The target is a bacterial DUF5678 domain-containing protein, shown here as what may be a single domain: MKLPTTNEEMEAIYNRYVKPLEGQYWGKFVAVCLDGRVLLGDDELQLFQEALHQFGSGNFVMMRVGLKAVGKIR

The starting binder is an antibody Fv: VH: QVQLVQSGAEVKKPGSSVKVSCKASGGSFSDYSISWVRQAPGQGLEWMGRIIPILDLTNYAQKFQGRVTITADKSTSTAYMELSSLRSEDTAVYYCARSIGSDKFILLDLAMGVWGQGTAVTVSS VL: DIQMTQSPSSLSASVGDRVTITCRASQSIGSSLSWYQQKPGKAPKLLIYAASSLQSGVPSRFSGSGSGTDFTLTITSLQPEDFATYYCQQYLGFPWTFGQGTKVEIK

This is the structural model for those sequences.
Amino acid sequence: MKLPTTNEEMEAIYNRYVKPLEGQYWGKFVAVCLDGRVLLGDDELQLFQEALHQFGSGNFVMMRVGLKAVGKIR
Amino acid sequence: QVQLVQSGAEVKKPGSSVKVSCKASGGSFSDYSISWVRQAPGQGLEWMGRIIPILDLTNYAQKFQGRVTITADKSTSTAYMELSSLRSEDTAVYYCARSIGSDKFILLDLAMGVWGQGTAVTVSS
Amino acid sequence: DIQMTQSPSSLSASVGDRVTITCRASQSIGSSLSWYQQKPGKAPKLLIYAASSLQSGVPSRFSGSGSGTDFTLTITSLQPEDFATYYCQQYLGFPWTFGQGTKVEIK
Repeated sequence: MKLPTTNEEMEAIYNRYVKPLEGQYWGKFVAVCLDGRVLLGDDELQLFQEALHQFGSGNFVMMRVGLKAVGKIR
Repeated sequence: QVQLVQSGAEVKKPGSSVKVSCKASGGSFSDYSISWVRQAPGQGLEWMGRIIPILDLTNYAQKFQGRVTITADKSTSTAYMELSSLRSEDTAVYYCARSIGSDKFILLDLAMGVWGQGTAVTVSS
Repeated sequence: DIQMTQSPSSLSASVGDRVTITCRASQSIGSSLSWYQQKPGKAPKLLIYAASSLQSGVPSRFSGSGSGTDFTLTITSLQPEDFATYYCQQYLGFPWTFGQGTKVEIK
């Protein structure tokens, strides 16, 4: 998977990796790595720092479960 | 707490396929990483791939890409590993393992904390 | 792929000895390293995760240290039940990879 450059690409990532989590993890922060790894947490900063450590800069998208339009490339 | 129980030993002919099951009980299944690791006789451990059942999300080691299929059935808390086109060098014990949990993070692909008992697969003519 | 190299491949030791096993990664893996113990005919057992965190139920004579590329497992007073094969494993990147193992034998 490559970094999304359009709203449609961001929405596709959300639907594939984040939408299945809505029933159980609504409101959690989520990091989706370009290699397909997914990480969730309650604290956005702690999650971002862990995602930087595990996934590397420029290799993941930050999203929130239930907030489809709020993805940020990191 | 969580226990992983695998299906029994198998004897297979070259060119056939094998499907090993891994049933979780006494703990969470769908939001953990379930890995498959094999060990040939007298050899070390080899990671084959993993699934996160809640996402139906798989990653395979390139060596096994095209021959391995890892699936999960959330309703029965059971993961499966199918290896096709078997060769004698596929003779090994096959383990499933569930990742450890974390207080801070969910779906964390960490170390493998809980292991099944192993399934011996023998490929011989 | 990230290659993991253990040293030594085997060692002989006596009950009460201090034993060290090293593991080197071919590139930095931060602290994304685990150690496993395996006895013949048994599944591996997790000892250490995150390079130095002791898994629940593991005796305190086991400890892990290191970060980046160089890691060490230490057993401070070897017990009869510690004669086994030990594996390191990186989980920073796919494919996850194991070291070749270190067999600890009774002298």

The site combines a strand segment, running from Gly36 to Gly41, with helical residues that include Tyr17, Pro20, Leu21, Tyr25, Leu47 and Glu50. CDR-H2 lies against the surface around Tyr17 and Leu21, CDR-H3 covers the strand and pairs its backbone with Leu40, and CDR-L3 meets Arg37. Antibody residues are marked HC or LC, for heavy or light chain, and numbered sequentially along each chain; unmarked residues belong to the target.

All structures here are computed, and each change in binding comes from a model's assessment of the interface rather than from measurement. Each design is built on, and compared with, the best one so far, called the incumbent.

The first design carries HC L107V, and its predicted affinity falls sharply. In the starting complex, HC Leu107 of CDR-H3 rests against Leu21, Val38 and Leu40. With valine, the model cannot place the antibody with confidence. Valine is shorter and branches closer to the backbone, so it may be unable to reach across this hydrophobic patch.

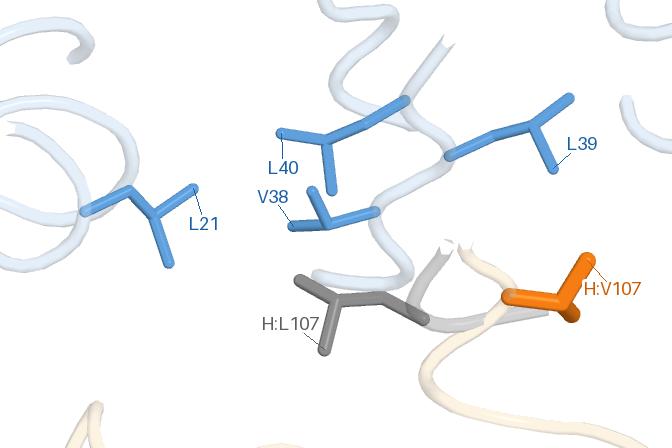
HC L107V with Leu21, Val38, Leu39 and Leu40; in the close-ups, the old side chain is gray, the new one orange and target residues blue. Only one of the repeated predictions is pictured each time, with dashes for its possible hydrogen bonds; a bond that most other predictions lack is treated as absent in the text.

HC L55M, in CDR-H2, is predicted to impair binding. HC Leu55 nestles among Tyr17, Pro20, Leu21 and Val38 while its backbone hydrogen-bonds to Arg16. Methionine retains only Tyr17 and Val38. The backbone bonds from HC positions 55 and 56 to Arg16 both disappear, although HC Ile54 gains a contact with Gln24. A flexible, unbranched chain seems to seat the loop less well than leucine does.

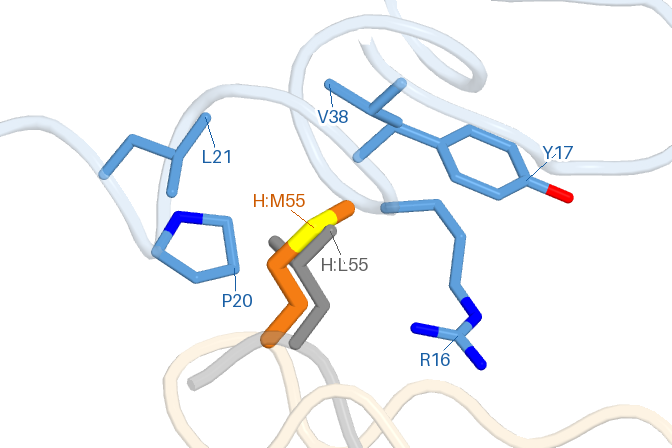
HC L55M with Arg16, Tyr17, Pro20, Leu21 and Val38.

The next design combines HC D31S with LC Y91F, and predicted affinity increases. In CDR-H1, serine lies against Tyr25 and hydrogen-bonds to it, just as aspartate did. LC position 91, in CDR-L3, makes no consistent target contact with either ring. The contacts therefore do not explain the gain, and neither mutation can be credited alone. Both are carried forward in the new incumbent.

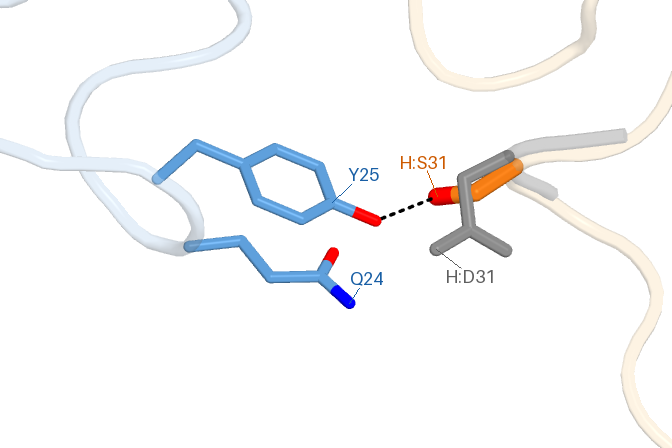
HC D31S with Gln24 and Tyr25.

With LC L92R, the antibody is more likely to bind, by the model. LC Leu92 engaged the target only through a backbone hydrogen bond to Arg37. Arginine preserves that bond and adds hydrogen bonds to the backbone of His53 and Gln54. Its long side chain ends in a group rich in hydrogen-bond donors, well suited to exposed backbone carbonyls, and this probably accounts for the gain. The mutation is kept.

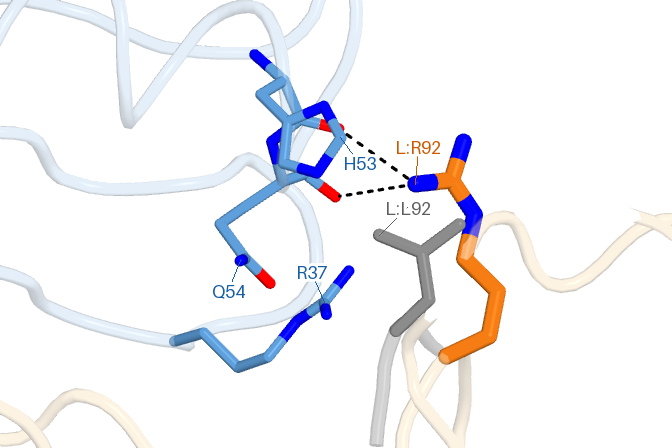
LC L92R with Arg37, His53 and Gln54.

Shortening a CDR-H2 side chain through HC L57V is predicted to stabilize the complex. Leucine and valine both lie against Tyr17, and elsewhere LC Arg92 gives up its bond to Gln54. Nothing in these contacts accounts for the improvement, though a compact side chain with fewer conformations may be easier to accommodate here. HC Val57 joins the incumbent.

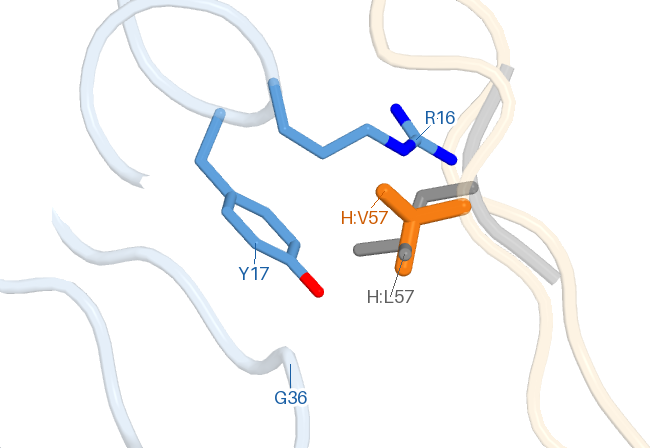
HC L57V with Arg16, Tyr17 and Gly36.

HC L55F is predicted to destabilize the complex severely. Phenylalanine keeps all of leucine's partners, including the backbone bond to Arg16, but the surrounding contacts change. HC Ile54 trades Tyr25 for Pro20, HC Asn59 loses its hydrogen bond to the Asp35 backbone, and HC Leu108 leaves Leu39, while LC Arg92 regains Gln54. The larger ring may fit only by shifting the rest of the antibody, which shows why a mutation cannot be judged by its own contacts alone.

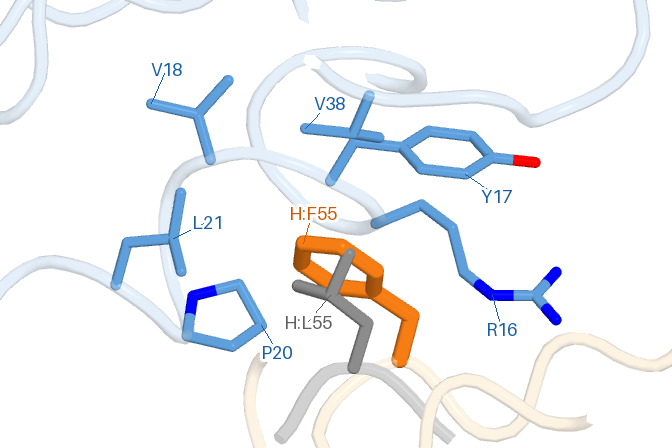
HC L55F with Arg16, Tyr17, Val18, Pro20, Leu21 and Val38.

LC G93N leaves predicted affinity essentially unchanged. This CDR-L3 position only grazes Arg37, whether it holds glycine or asparagine. There appears to be room for the added side chain but little for it to do, and the incumbent retains glycine.

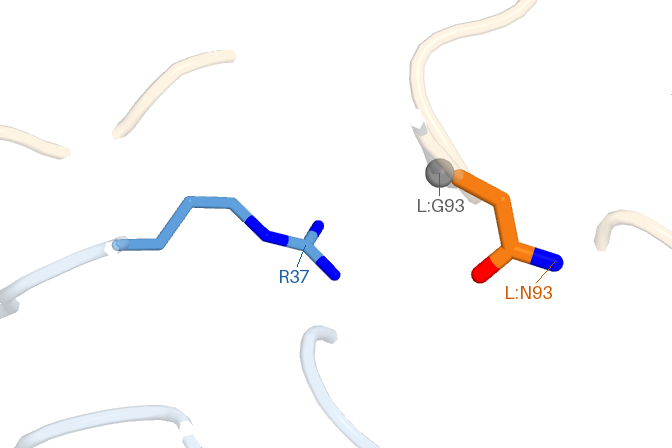
LC G93N with Arg37.

When HC R50F is introduced into CDR-H2, predicted affinity decreases steeply. HC Arg50 makes only marginal contact with Gly36 and Arg37, yet the phenylalanine design yields no reliable bound structure. So little direct contact cannot explain the loss. The arginine may instead help organize the neighboring antibody loops, a role that a rigid, nonpolar ring could not fill.

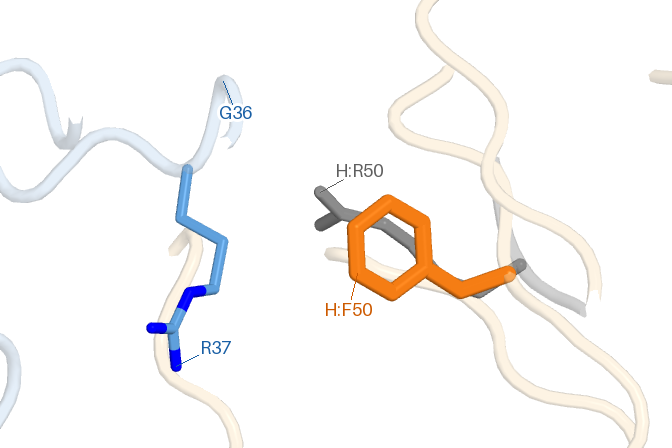
HC R50F with Gly36 and Arg37.

HC V57K makes the antibody less likely to bind, by the model. Lysine maintains valine's contact with Tyr17 and also reaches Gly36, so touching more of the target is not in itself a benefit. One possible cost is a positive charge placed near Arg16; another is the ordering of a long, flexible chain. Valine stays.

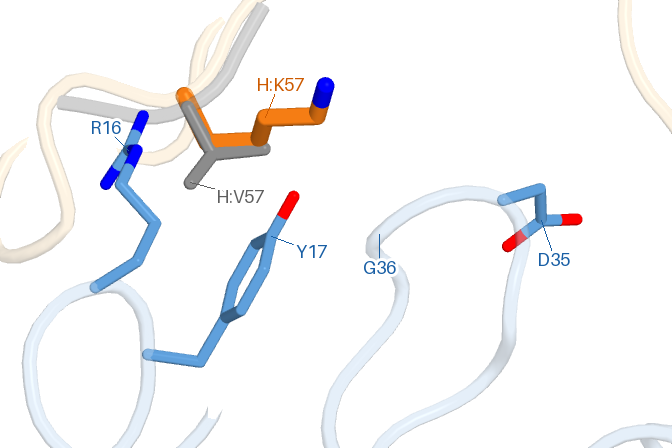
HC V57K with Arg16, Tyr17, Asp35 and Gly36.

Predicted affinity falls a long way with LC R92A. The backbone bond to Arg37 survives, since it needs no particular side chain, but alanine cannot make arginine's bond to the His53 backbone. HC Leu108 also loses contact with Leu39. The result supports the inference that the arginine side chain helps secure this edge of the interface.

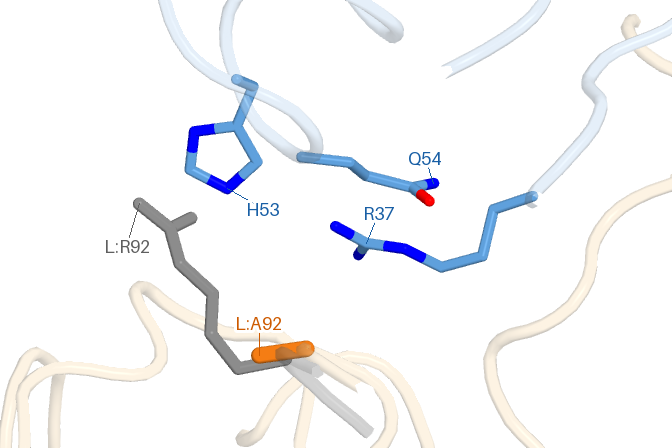
LC R92A with Arg37, His53 and Gln54.

The mutation HC L55Q is predicted to impair binding greatly. The model finds no dependable arrangement for the complex, so new contacts cannot be assigned. Glutamine is close to leucine in size, but it would bring a polar amide among Tyr17, Pro20, Leu21 and Val38, probably without suitable hydrogen-bond partners. Taken with methionine and phenylalanine, it suggests that this pocket selects for both nonpolar character and shape.

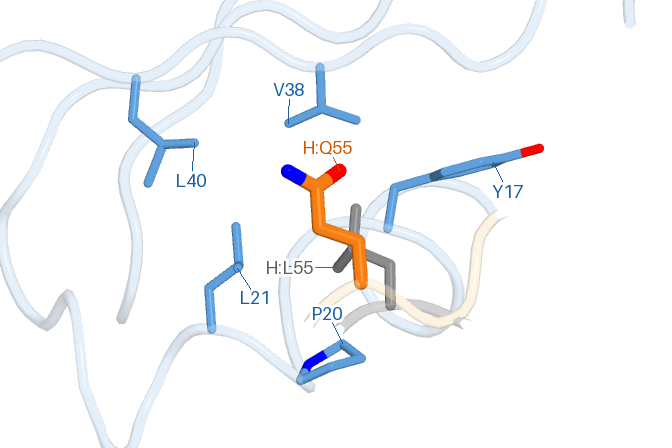
HC L55Q, overlaid on the earlier design's pose, with Tyr17, Pro20, Leu21, Val38 and Leu40.

Another design pairs HC S31N with HC D109Y, and predicted affinity decreases markedly. In the incumbent, HC Ser31 contacts and hydrogen-bonds to Tyr25, while HC Asp109 of CDR-H3 merely brushes Arg37 and Gln54. The double mutant cannot be positioned confidently on the target. Replacing a small acid with a bulky ring could be disruptive, but this design cannot separate that effect from the change to asparagine.

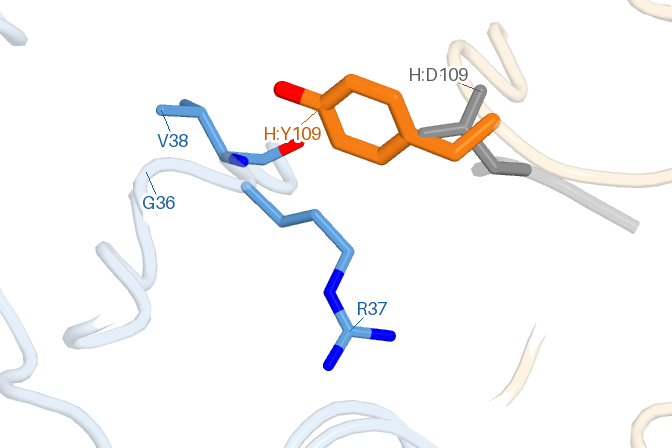
HC D109Y, overlaid on the earlier design's pose, with Gly36, Arg37 and Val38.

HC R50H is predicted to destabilize the complex. Arginine's light contact with Gly36 and Arg37 gives way to no persistent contact at all. In addition, HC Ser31 no longer rests against Tyr25, and HC Asn59 loses its bond to the Asp35 backbone. Histidine is less damaging than phenylalanine, perhaps because it remains polar, but both results are consistent with arginine's length and charge supporting contacts made by other residues.

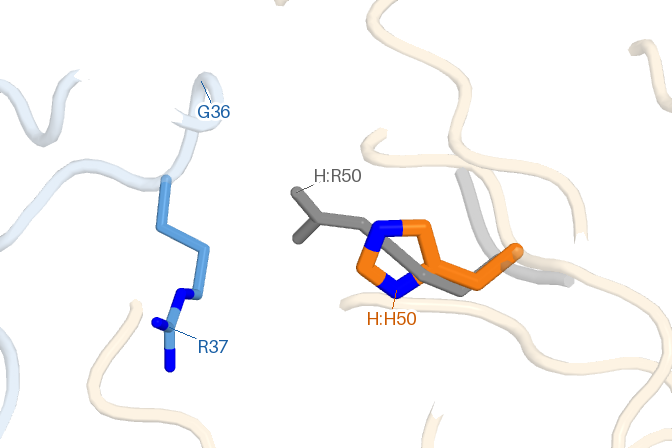
HC R50H with Gly36 and Arg37.

With LC R92F, the antibody is far less likely to bind, by the model. Like alanine, phenylalanine keeps the backbone bond to Arg37 and loses the bond to His53. Bulk alone thus seems no substitute for a side chain that can donate a hydrogen bond. Arginine outperforms leucine, alanine and phenylalanine at this position.

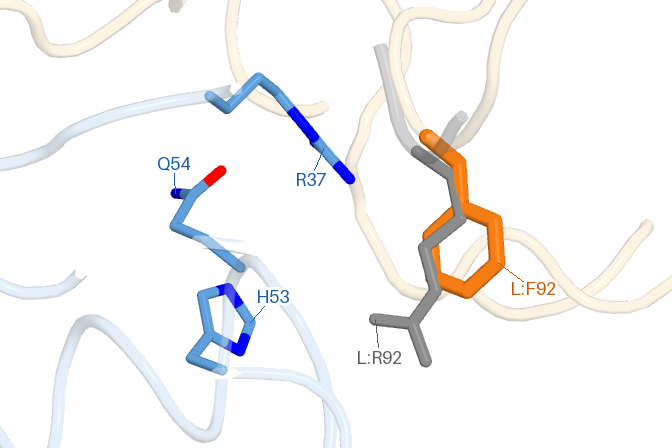
LC R92F with Arg37, His53 and Gln54.

HC D109I, made on its own, is predicted to impair binding severely. Despite aspartate's slight contact with Arg37 and Gln54, its replacement leaves the model without a credible complex. The negative charge may complement Arg37, or the carboxylate may help shape CDR-H3, although the contacts establish neither. Both ideas also fit the tyrosine design, without clearing HC S31N of a part in that loss.

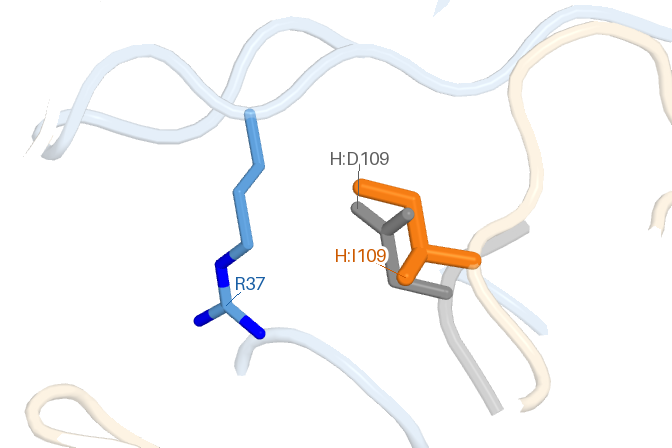
HC D109I with Arg37.

The best design overall carries HC D31S, HC L57V, LC Y91F and LC L92R. Its interface is modelled with confidence, and its predicted affinity is far higher than that of the starting antibody.

Its sequence is: VH: QVQLVQSGAEVKKPGSSVKVSCKASGGSFSSYSISWVRQAPGQGLEWMGRIIPILDVTNYAQKFQGRVTITADKSTSTAYMELSSLRSEDTAVYYCARSIGSDKFILLDLAMGVWGQGTAVTVSS VL: DIQMTQSPSSLSASVGDRVTITCRASQSIGSSLSWYQQKPGKAPKLLIYAASSLQSGVPSRFSGSGSGTDFTLTITSLQPEDFATYYCQQFRGFPWTFGQGTKVEIK

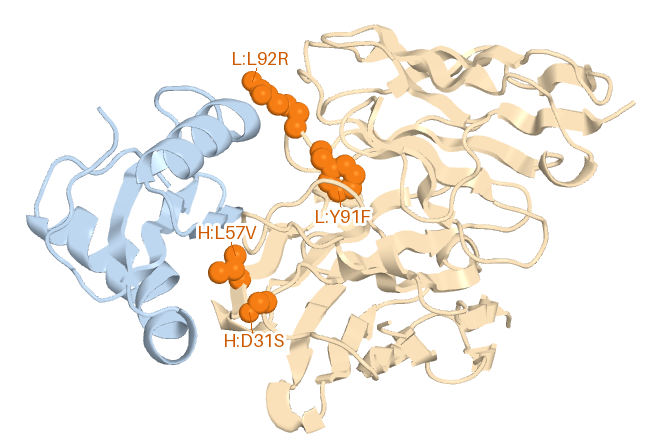
The whole final complex, with the target in pale blue, the antibody in pale orange and side chains that differ from the start as orange spheres.

For this target, the predictions favor a closely fitted hydrophobic center: leucine at HC 55 among Tyr17, Pro20, Leu21 and Val38, leucine at HC 107 against Val38 and Leu40, and a compact valine at HC 57 beside Tyr17. HC Phe105, Ile106 and Leu108 extend the packing along the strand and adjacent helices, and LC Phe94 covers Asp35 and Arg37, though none of these was varied.

Around that center, the model favors hydrogen bonds: the CDR-H2 backbone to Arg16, the CDR-L3 backbone to Arg37, and the side chain of LC Arg92 to the His53 backbone. HC Ser31 and LC Phe91 are supported only as a pair. HC Arg50 and HC Asp109 are best retained despite their sparse target contacts, whereas LC 93 accepts glycine or asparagine. The changes to avoid, by these predictions, are shortening HC 107, altering the shape or polarity of HC 55, placing lysine at HC 57, and exchanging the charged residues at HC 50, HC 109 or LC 92 for aromatic or nonpolar ones.